Researcher: The target is a helix-turn-helix protein from Hyphomicrobiales, possibly a single domain of it: MAHVSSHTSVQPDEWLCTKEVARLTKLSPSLYEKARLPGRWNGLPWYKIGGRVLYRKSEVLAWMDSFRIEGGVRHV

The starting antibody Fv, numbered sequentially along each chain, is: VH: EVKLDETGGGLVQPGRPMKLSCVASGFTFSSLYMNWVRQSPEKGLEWVAQINRASQSYETYYSDSVKGRFTISRDDSKSSVYLQMNNLRVEDMGIYYCTGRYYLDIYWGQGTSVTVSS VL: DVVMTQTPLSLPVSLGDQASISCRSSQSFENFIGLGFIRWYLQKPGQSPKVLIYKLSERASGVPDRFSGSGSGTDFTLKISRVEAEDLGVYFCSQSYYSPPTFGGGTKLEIK

Predicted starting complex, target first:
């Protein structure tokens, strides 16, 4: 099964911890921590690997871009 | 564009099983969080179940009204999501929609009707 | 579960009228992320719900500019500046930020 690449970055993908995501997006780490609570969905995938929570940078960037306003044109 | 097509609905007696299928085309199916939503005149639109992507280990979630009776599954190689409904009840009757979520976007199928009648 | 309460349940109008539909949530949406999951749907008889407004205020493709969405906190509004015959049907608000996703009970826009 082939995955469609939707990323706009030309850099190799990398893994970020919560603090790095917060720094990259200029939002608080608490926002991301609360989004992982049961009963919340913010549209940003996260991964639990070896007891740590990690994010894919390419997904974080695409997620941030999805909040862009385009005057009635859907983001994709 | 994403297109979702549900099949498998029909008439079923209370207590019996039924399996719904939904086939996707267009966007990459494996990128979608897949859901079932049902609609009835009495309860309106209700979320039923979600299955995450492979990268989230296909984790599943169910509404309390269907836990233990319904099972959502997916086959990314067939661009398909399924809803196995066991021990159907009259209150499960309605139109079942397959939906896909991609970040802030949501895509809807056209629905398949489930009638539960004694 | 987050309750989405729509008013009115029925909204009779004449063609050309302005229409306004209210949706109130039982939980606040205090940041732009949560507001990004506020949607409005239009459902015509025999059809699935179609996304009309997403990200609180963005029109879906092909939706005319007479439709506008707005709101903050717990209060959300869909406005139609000049109702046309193609606008008739049932409107639903929804949220999918809090789990589970929940929907308003619907507002039927109909001719007087």
């Amino acid at each position: 099964m082939a995955h469609v690449s939707s990323h706009t970055s030309v850099q190799p993908d990398e893994w970020l911890c919560t603090k790095e995501v917060a720094r990259l997006t200029k939002l608080s780490p608490s926002l991301y921590e609360k989004a992982r609570l049961p009963g919340r969905w913010n549209g940003l995938p996260w991964y639990k690997i070896g007891g740590r929570v990690l994010y894919r940078k390419s997904e974080v960037l695409a997620w941030m871009d999805s909040f862009r306003i385009e005057g009635g044109v859907r983001h994709v | 564009e994403v297109k979702l097509d549900e099949t498998g609905g029909g008439l079923v007696q209370p207590g019996r099983p039924m399996k719904l299928s939904c086939v996707a085309s267009g966007f990459t199916f494996s990128s979608l969080y897949m859901n079932w939503v049902r609609q009835s005149p009495e309860k309106g639109l209700e979320w039923v179940a979600q299955i995450n992507r492979a990268s989230q280990s296909y984790e599943t979630y169910y509404s309390d009204s269907v836990k233990g009776r319904f099972t959502i599954s997916r086959d990314d190689s067939k661009s398909s999501v399924y809803l196995q409904m066991n021990n159907l009840r009259v209150e499960d009757m309605g139109i079942y929609y397959c939906t896909g979520r991609y970040y802030l976007d949501i895509y809807w199928g056209q629905g398949t009707s489930v009638t539960v009648s004694s | 579960d987050v309750v989405m309460t729509q008013t009115p349940l029925s909204l009779p109008v004449s063609l050309g009228d302005q229409a306004s539909i209210s949706c109130r949530s039982s939980q606040s949406f205090e940041n732009f992320i949560g507001l990004g999951f506020i949607r409005w749907y239009l459902q015509k008889p025999g059809q699935s719900p179609k996304v009309l407004i997403y990200k609180l205020s963005e029109r879906a493709s092909g939706v005319p500019d007479r439709f506008s969405g707005s709101g903050s906190g717990t209060d959300f509004t869909l406005k139609i500046s000049r109702v046309e015959a193609e606008d008739l049907g049932v409107y639903f608000c929804s949220q999918s930020y809090y789990s589970p996703p929940t929907f308003g009970g619907g507002t039927k826009l109909e001719i007087k």

Modeller: Every structure and outcome here is a computed prediction, not a measurement.

Researcher: The first candidate pairs VH R101Q in CDR-H3 with VL S99R in CDR-L3. What happens?

Modeller: The starting design has no reliable pose, so neither old residue has contacts to report. The modelled interface improves greatly, and this becomes the baseline. VH Gln101 and VL Arg99 both lie against target Trp41, and Arg99 also meets target Gly39, forming a backbone-to-backbone hydrogen bond. Together they may anchor this loop, though their contributions cannot be separated.

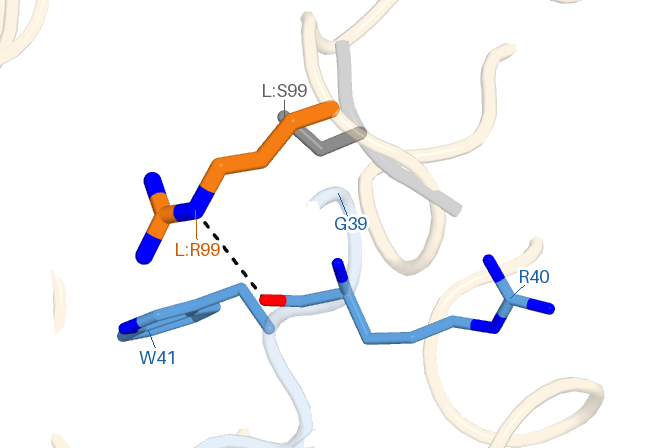
VL S99R beside target Gly39, Arg40 and Trp41, with the old side chain gray, the new one orange and the target blue. Each close-up shows one of several predicted models, with close polar atoms joined by dashes; the text goes by what most predictions agree on, which may be fewer bonds.

Researcher: What about VL L56V, in CDR-L2?

Modeller: Leu56 has no consistent target contact. Predicted binding is essentially unchanged, so the baseline stays. Valine makes no lasting contact either, which probably explains the indifference.

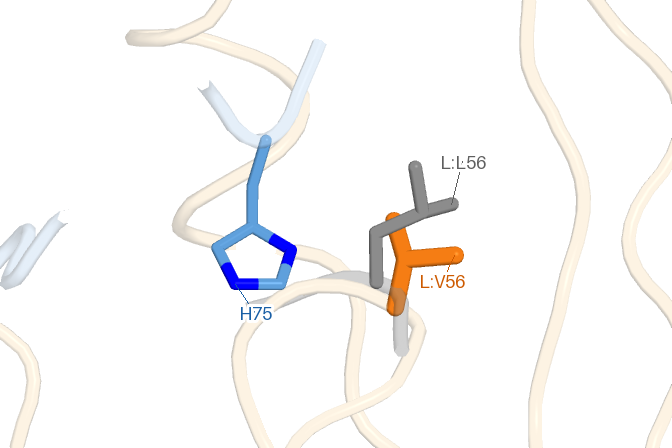
VL L56V with target His75.

Researcher: And removing a CDR-L3 hydroxyl with VL Y97F?

Modeller: Tyr97 rests on target Arg40, Trp41 and Asn42, hydrogen-bonding to Trp41 backbone to backbone. The mutation is expected to hurt and is dropped. Phenylalanine keeps all those contacts, so they leave the loss unexplained; the hydroxyl may suit the polar surroundings.

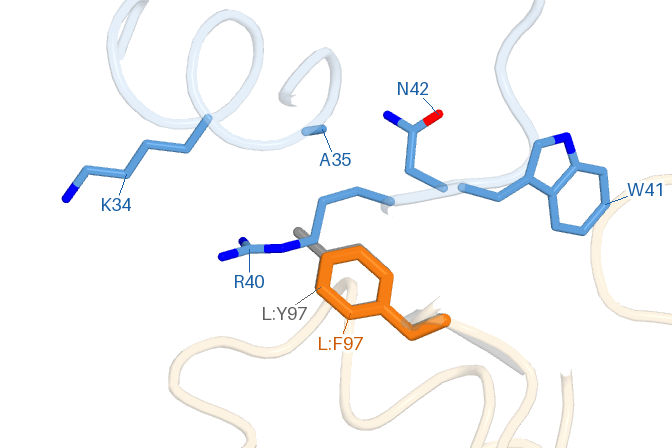
VL Y97F with target Arg40, Trp41 and Asn42.

Researcher: Suppose we combine VH Q56F and Y103M with VL F32M and K55E?

Modeller: VH Gln56 touches target Pro45 and hydrogen-bonds to the Trp46 backbone, while VH Tyr103 covers target Ala62 and Trp63. VL Phe32 contacts target Leu27 and Phe67, and VL Lys55 bonds to the backbone of target Ser66 and Arg68. The modelled interface deteriorates sharply, and the baseline stands. No dependable pose remains. Glutamate cannot donate lysine's hydrogen bonds, and two aromatic rings are gone, but no single mutation can be blamed.

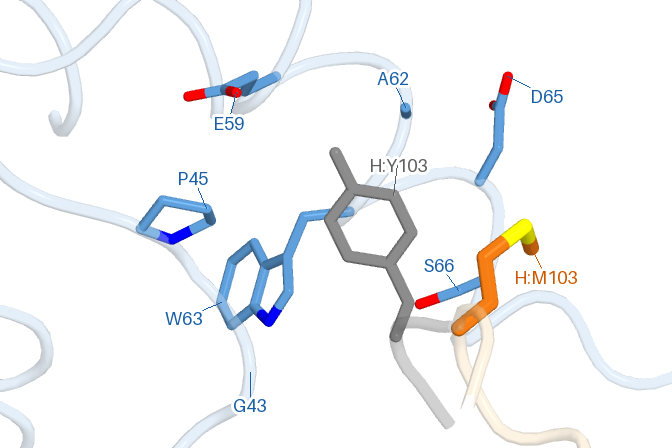
VH Y103M laid onto the earlier pose, with target Pro45, Ala62 and Trp63.

Researcher: How does VL R99Q fare?

Modeller: Arg99 lies against target Gly39 and Trp41, with its backbone bond to Gly39. The candidate is predicted to bind more weakly and is set aside. Glutamine preserves these contacts, so arginine's advantage, perhaps its length or charge, is uncertain.

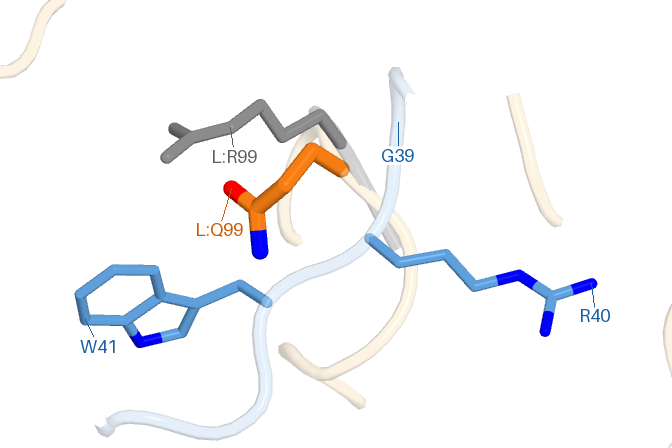
VL R99Q with target Gly39, Arg40 and Trp41.

Researcher: What does VL F32V do in CDR-L1?

Modeller: Phe32 sits against target Leu27 and Phe67. Predicted binding is reduced, so phenylalanine stays. Valine only grazes target Leu27, Leu31 and Phe67, although VL Asn31 gains contact with Leu31. It is probably too short to cover this hydrophobic patch.

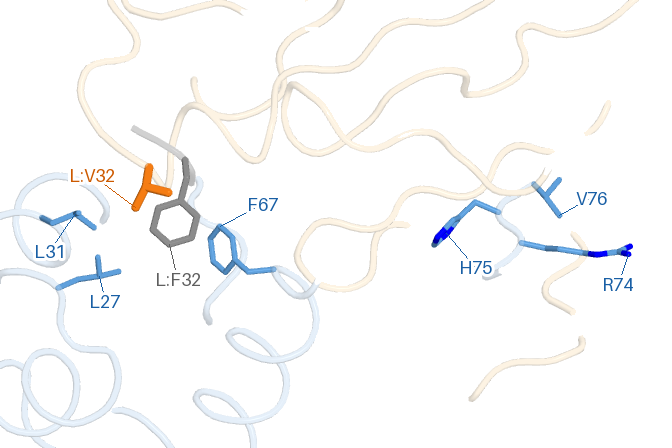
VL F32V with target Leu27, Leu31 and Phe67.

Researcher: And next door, VL I33L?

Modeller: Ile33 nestles among target Leu31, Asn42, Trp63 and Phe67. The modelled interaction gets much weaker, and we keep isoleucine. Leucine touches the same residues, while VH Gln56 loses its bond to the target Trp46 backbone. Isoleucine's branching close to the backbone may fit better, but the contacts hardly explain so large an effect.

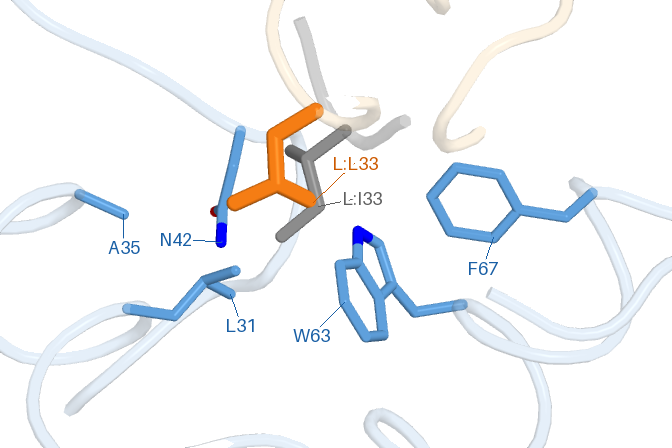
VL I33L with target Leu31, Asn42, Trp63 and Phe67.

Researcher: What about VL L56F with VL E58D, both in CDR-L2?

Modeller: Leu56 has no regular partner, whereas Glu58 touches target Ile69 and hydrogen-bonds to the Glu70 backbone. Predicted binding is about the same, and the baseline holds. Phe56 finds no partner, and the shorter Asp58 merely brushes target Arg68. Those lost contacts seem dispensable, unless the mutations offset each other.

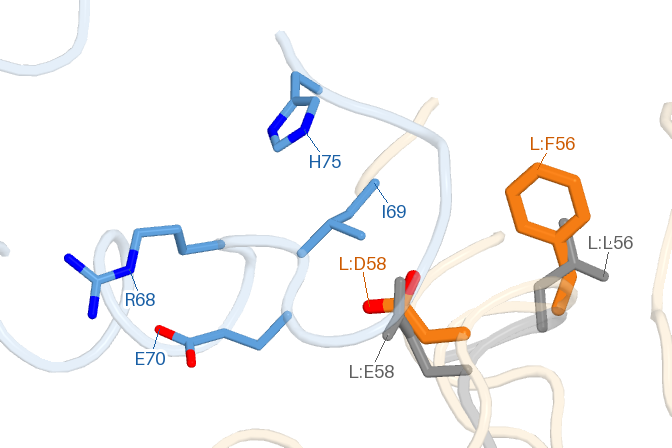
VL E58D and L56F with target Arg68, Ile69, Glu70 and His75.

Researcher: What if we enlarge a CDR-L3 ring with VL Y98W?

Modeller: Tyr98 leans on target Arg40. The modelled interface deteriorates, so tyrosine remains. Tryptophan also contacts Arg40, apparently adding bulk without a new partner; the contacts offer no clearer cause.

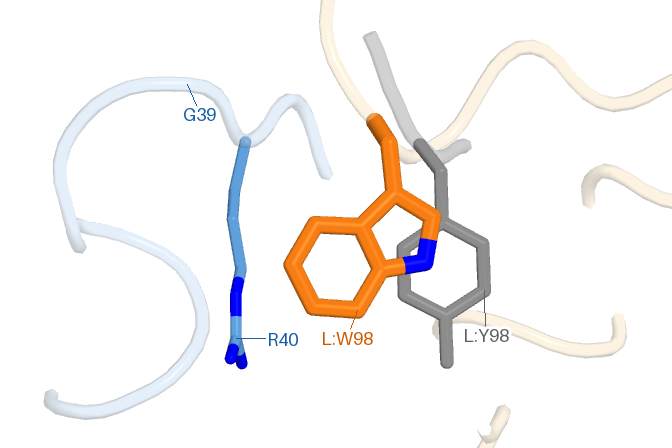
VL Y98W with target Gly39 and Arg40.

Researcher: How about VH R53L, in CDR-H2?

Modeller: Arg53 forms a salt bridge with target Glu59. The candidate is predicted to bind more tightly and becomes the baseline. Leucine settles on target Pro45. VH Ser55 gains hydrogen bonds to the backbone of target Trp46 and Lys48, and VH Gln56 trades its Trp46 bond for packing. VL Tyr97 loses packing against target Trp41 and Asn42. A compact hydrophobic residue probably seats CDR-H2 better along the target strand, outweighing the salt bridge.

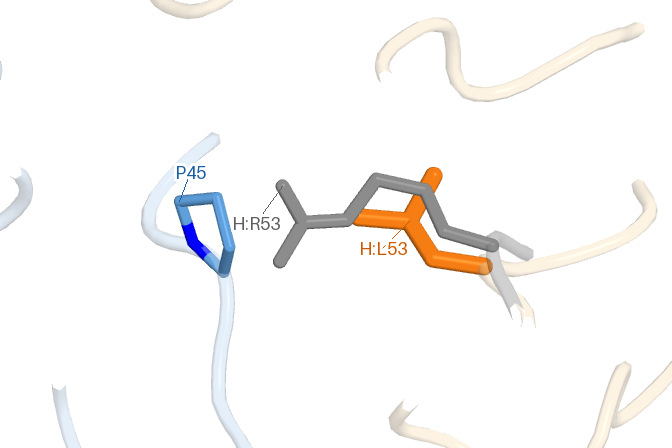
VH R53L with target Pro45, the old binder laid onto the new pose.

Researcher: Now take VH Y103Q with VL G36I, F37L and R99Y.

Modeller: VH Tyr103 covers target Pro45, Ala62 and Trp63 and bonds to the Glu59 backbone. VL Gly36 grazes target Phe67, and VL Phe37 contacts target Trp41, Asn42 and Phe67. VL Arg99 touches target Pro38, Gly39 and Trp41, bonding to the backbone from Pro38 to Arg40. Predicted binding is greatly reduced, and the set is discarded. The pose shifts: VH Gln103 meets target Trp41, VL Leu37 meets target Arg40, VL Tyr99 meets target Leu37 and Pro38, and VL Ile36 has no steady partner. VH Leu53 and Gln101 lose their packing. Replacing several anchors together probably unseats the binder.

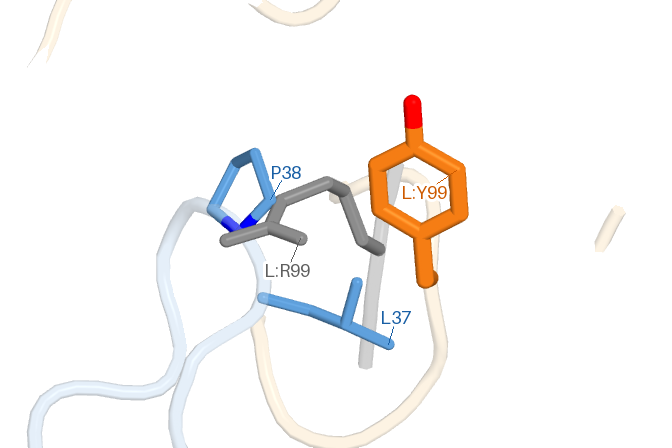
VL R99Y with target Leu37 and Pro38, the old binder laid onto the new pose.

Researcher: What does a methyl group do in CDR-L1, with VL G34A?

Modeller: Gly34 makes no stable target contact. The modelled interaction gets weaker, so glycine stays. Alanine makes none either, yet the pose moves. VL Asn31, Lys55 and Tyr97 gain packing, while VH Leu53 leaves target Pro45 and VH Ser55 loses both hydrogen bonds. Glycine may permit a loop shape that alanine strains.

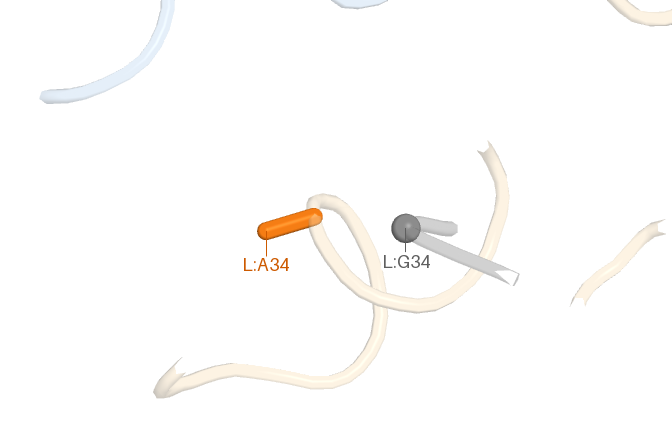
VL G34A, with no target residue close enough to draw.

Researcher: And VL L56A?

Modeller: Leu56 still lacks a steady partner. The mutation is expected to help and joins the baseline. Alanine has no direct contact, but VL Lys55 now rests on target Phe67, and VH Glu59 forms a salt bridge with target Lys48. The effect looks indirect: alanine may free room that valine and phenylalanine do not.

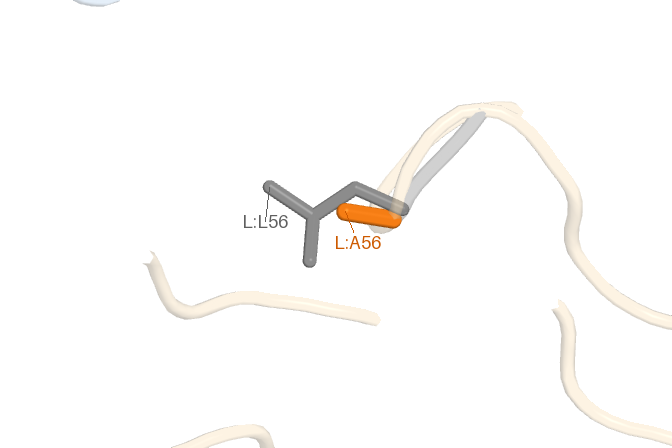
VL L56A, with no target residue close enough to draw.

Researcher: What of VH S31K, A54K and Y102R with VL S96G?

Modeller: The three old VH residues have no consistent contacts, and VL Ser96 only skims target Trp41. Predicted binding is improved, and all four carry forward. Neither lysine engages the target steadily, VH Arg102 just reaches target Glu59, and VL Gly96 still skims Trp41. VH Tyr103 loses its bond to the target Glu59 backbone. Added positive charge might help, but the contacts do not explain the gain or single out a mutation.

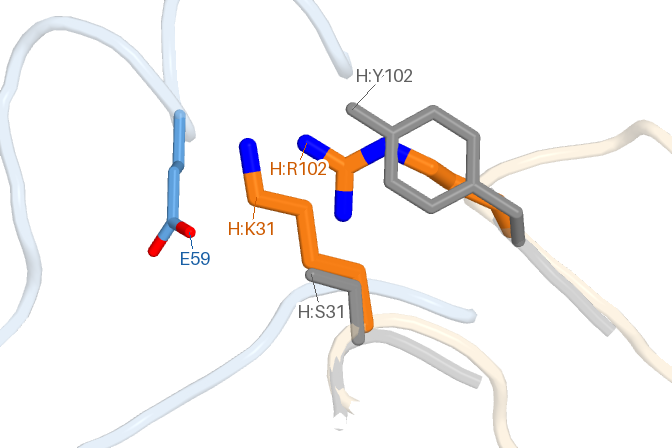
VH Y102R and S31K with target Glu59.

Researcher: And VH Y33V, S55W, Y103D and D105W together?

Modeller: Tyr33 contacts target Trp41. Ser55 touches target Tyr47 and bonds to the Trp46 and Lys48 backbone. Tyr103 covers target Pro45, Ala62 and Trp63, while Asp105 has no steady partner. This candidate is predicted to bind far more weakly, so the baseline stays. No credible pose survives. Tryptophan may crowd the strand, and aspartate suits a hydrophobic surface poorly, though neither is tested alone.

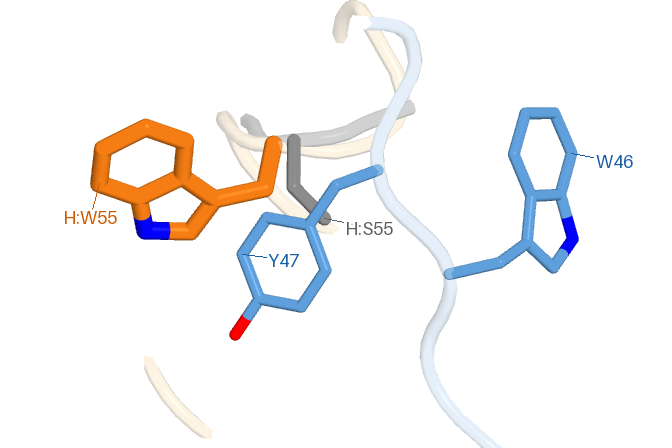
VH S55W laid onto the earlier pose, with target Trp46 and Tyr47.

Researcher: Which design is best overall?

Modeller: The one carrying VH S31K, R53L, A54K, R101Q and Y102R with VL L56A, S96G and S99R. Its predicted interface is confident and far better than the start: VH: EVKLDETGGGLVQPGRPMKLSCVASGFTFSKLYMNWVRQSPEKGLEWVAQINLKSQSYETYYSDSVKGRFTISRDDSKSSVYLQMNNLRVEDMGIYYCTGQRYLDIYWGQGTSVTVSS VL: DVVMTQTPLSLPVSLGDQASISCRSSQSFENFIGLGFIRWYLQKPGQSPKVLIYKASERASGVPDRFSGSGSGTDFTLKISRVEAEDLGVYFCSQGYYRPPTFGGGTKLEIK

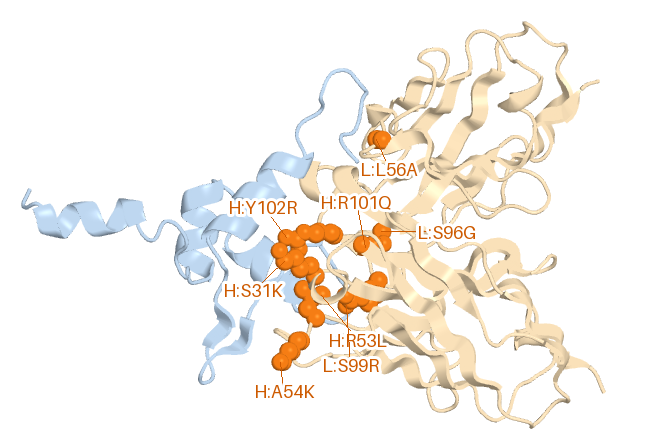
The final complex, with the target pale blue, the binder pale orange and side chains that differ from the start as orange spheres.

Researcher: What does this target want from a binder?

Modeller: The predictions favor aromatic VL Phe32 and branched VL Ile33 on the hydrophobic patch around target Leu27, Trp63 and Phe67. At the target's Pro38 to Asn42 loop, they favor arginine at VL 99 and tyrosines at VL 97 and 98. VH Leu53 suits target Pro45, with small, polar VH Ser55 bonding along the adjacent strand. VH Tyr33, Gln101 and Tyr103 and VL Phe37 and Lys55 also carry the modelled interface, though none is tested alone. Away from direct contact, the predictions prefer glycine at VL 34 and alanine at VL 56. They argue against replacing several anchors at once, or assuming that a similar side chain, even isoleucine's isomer leucine, will fit equally well.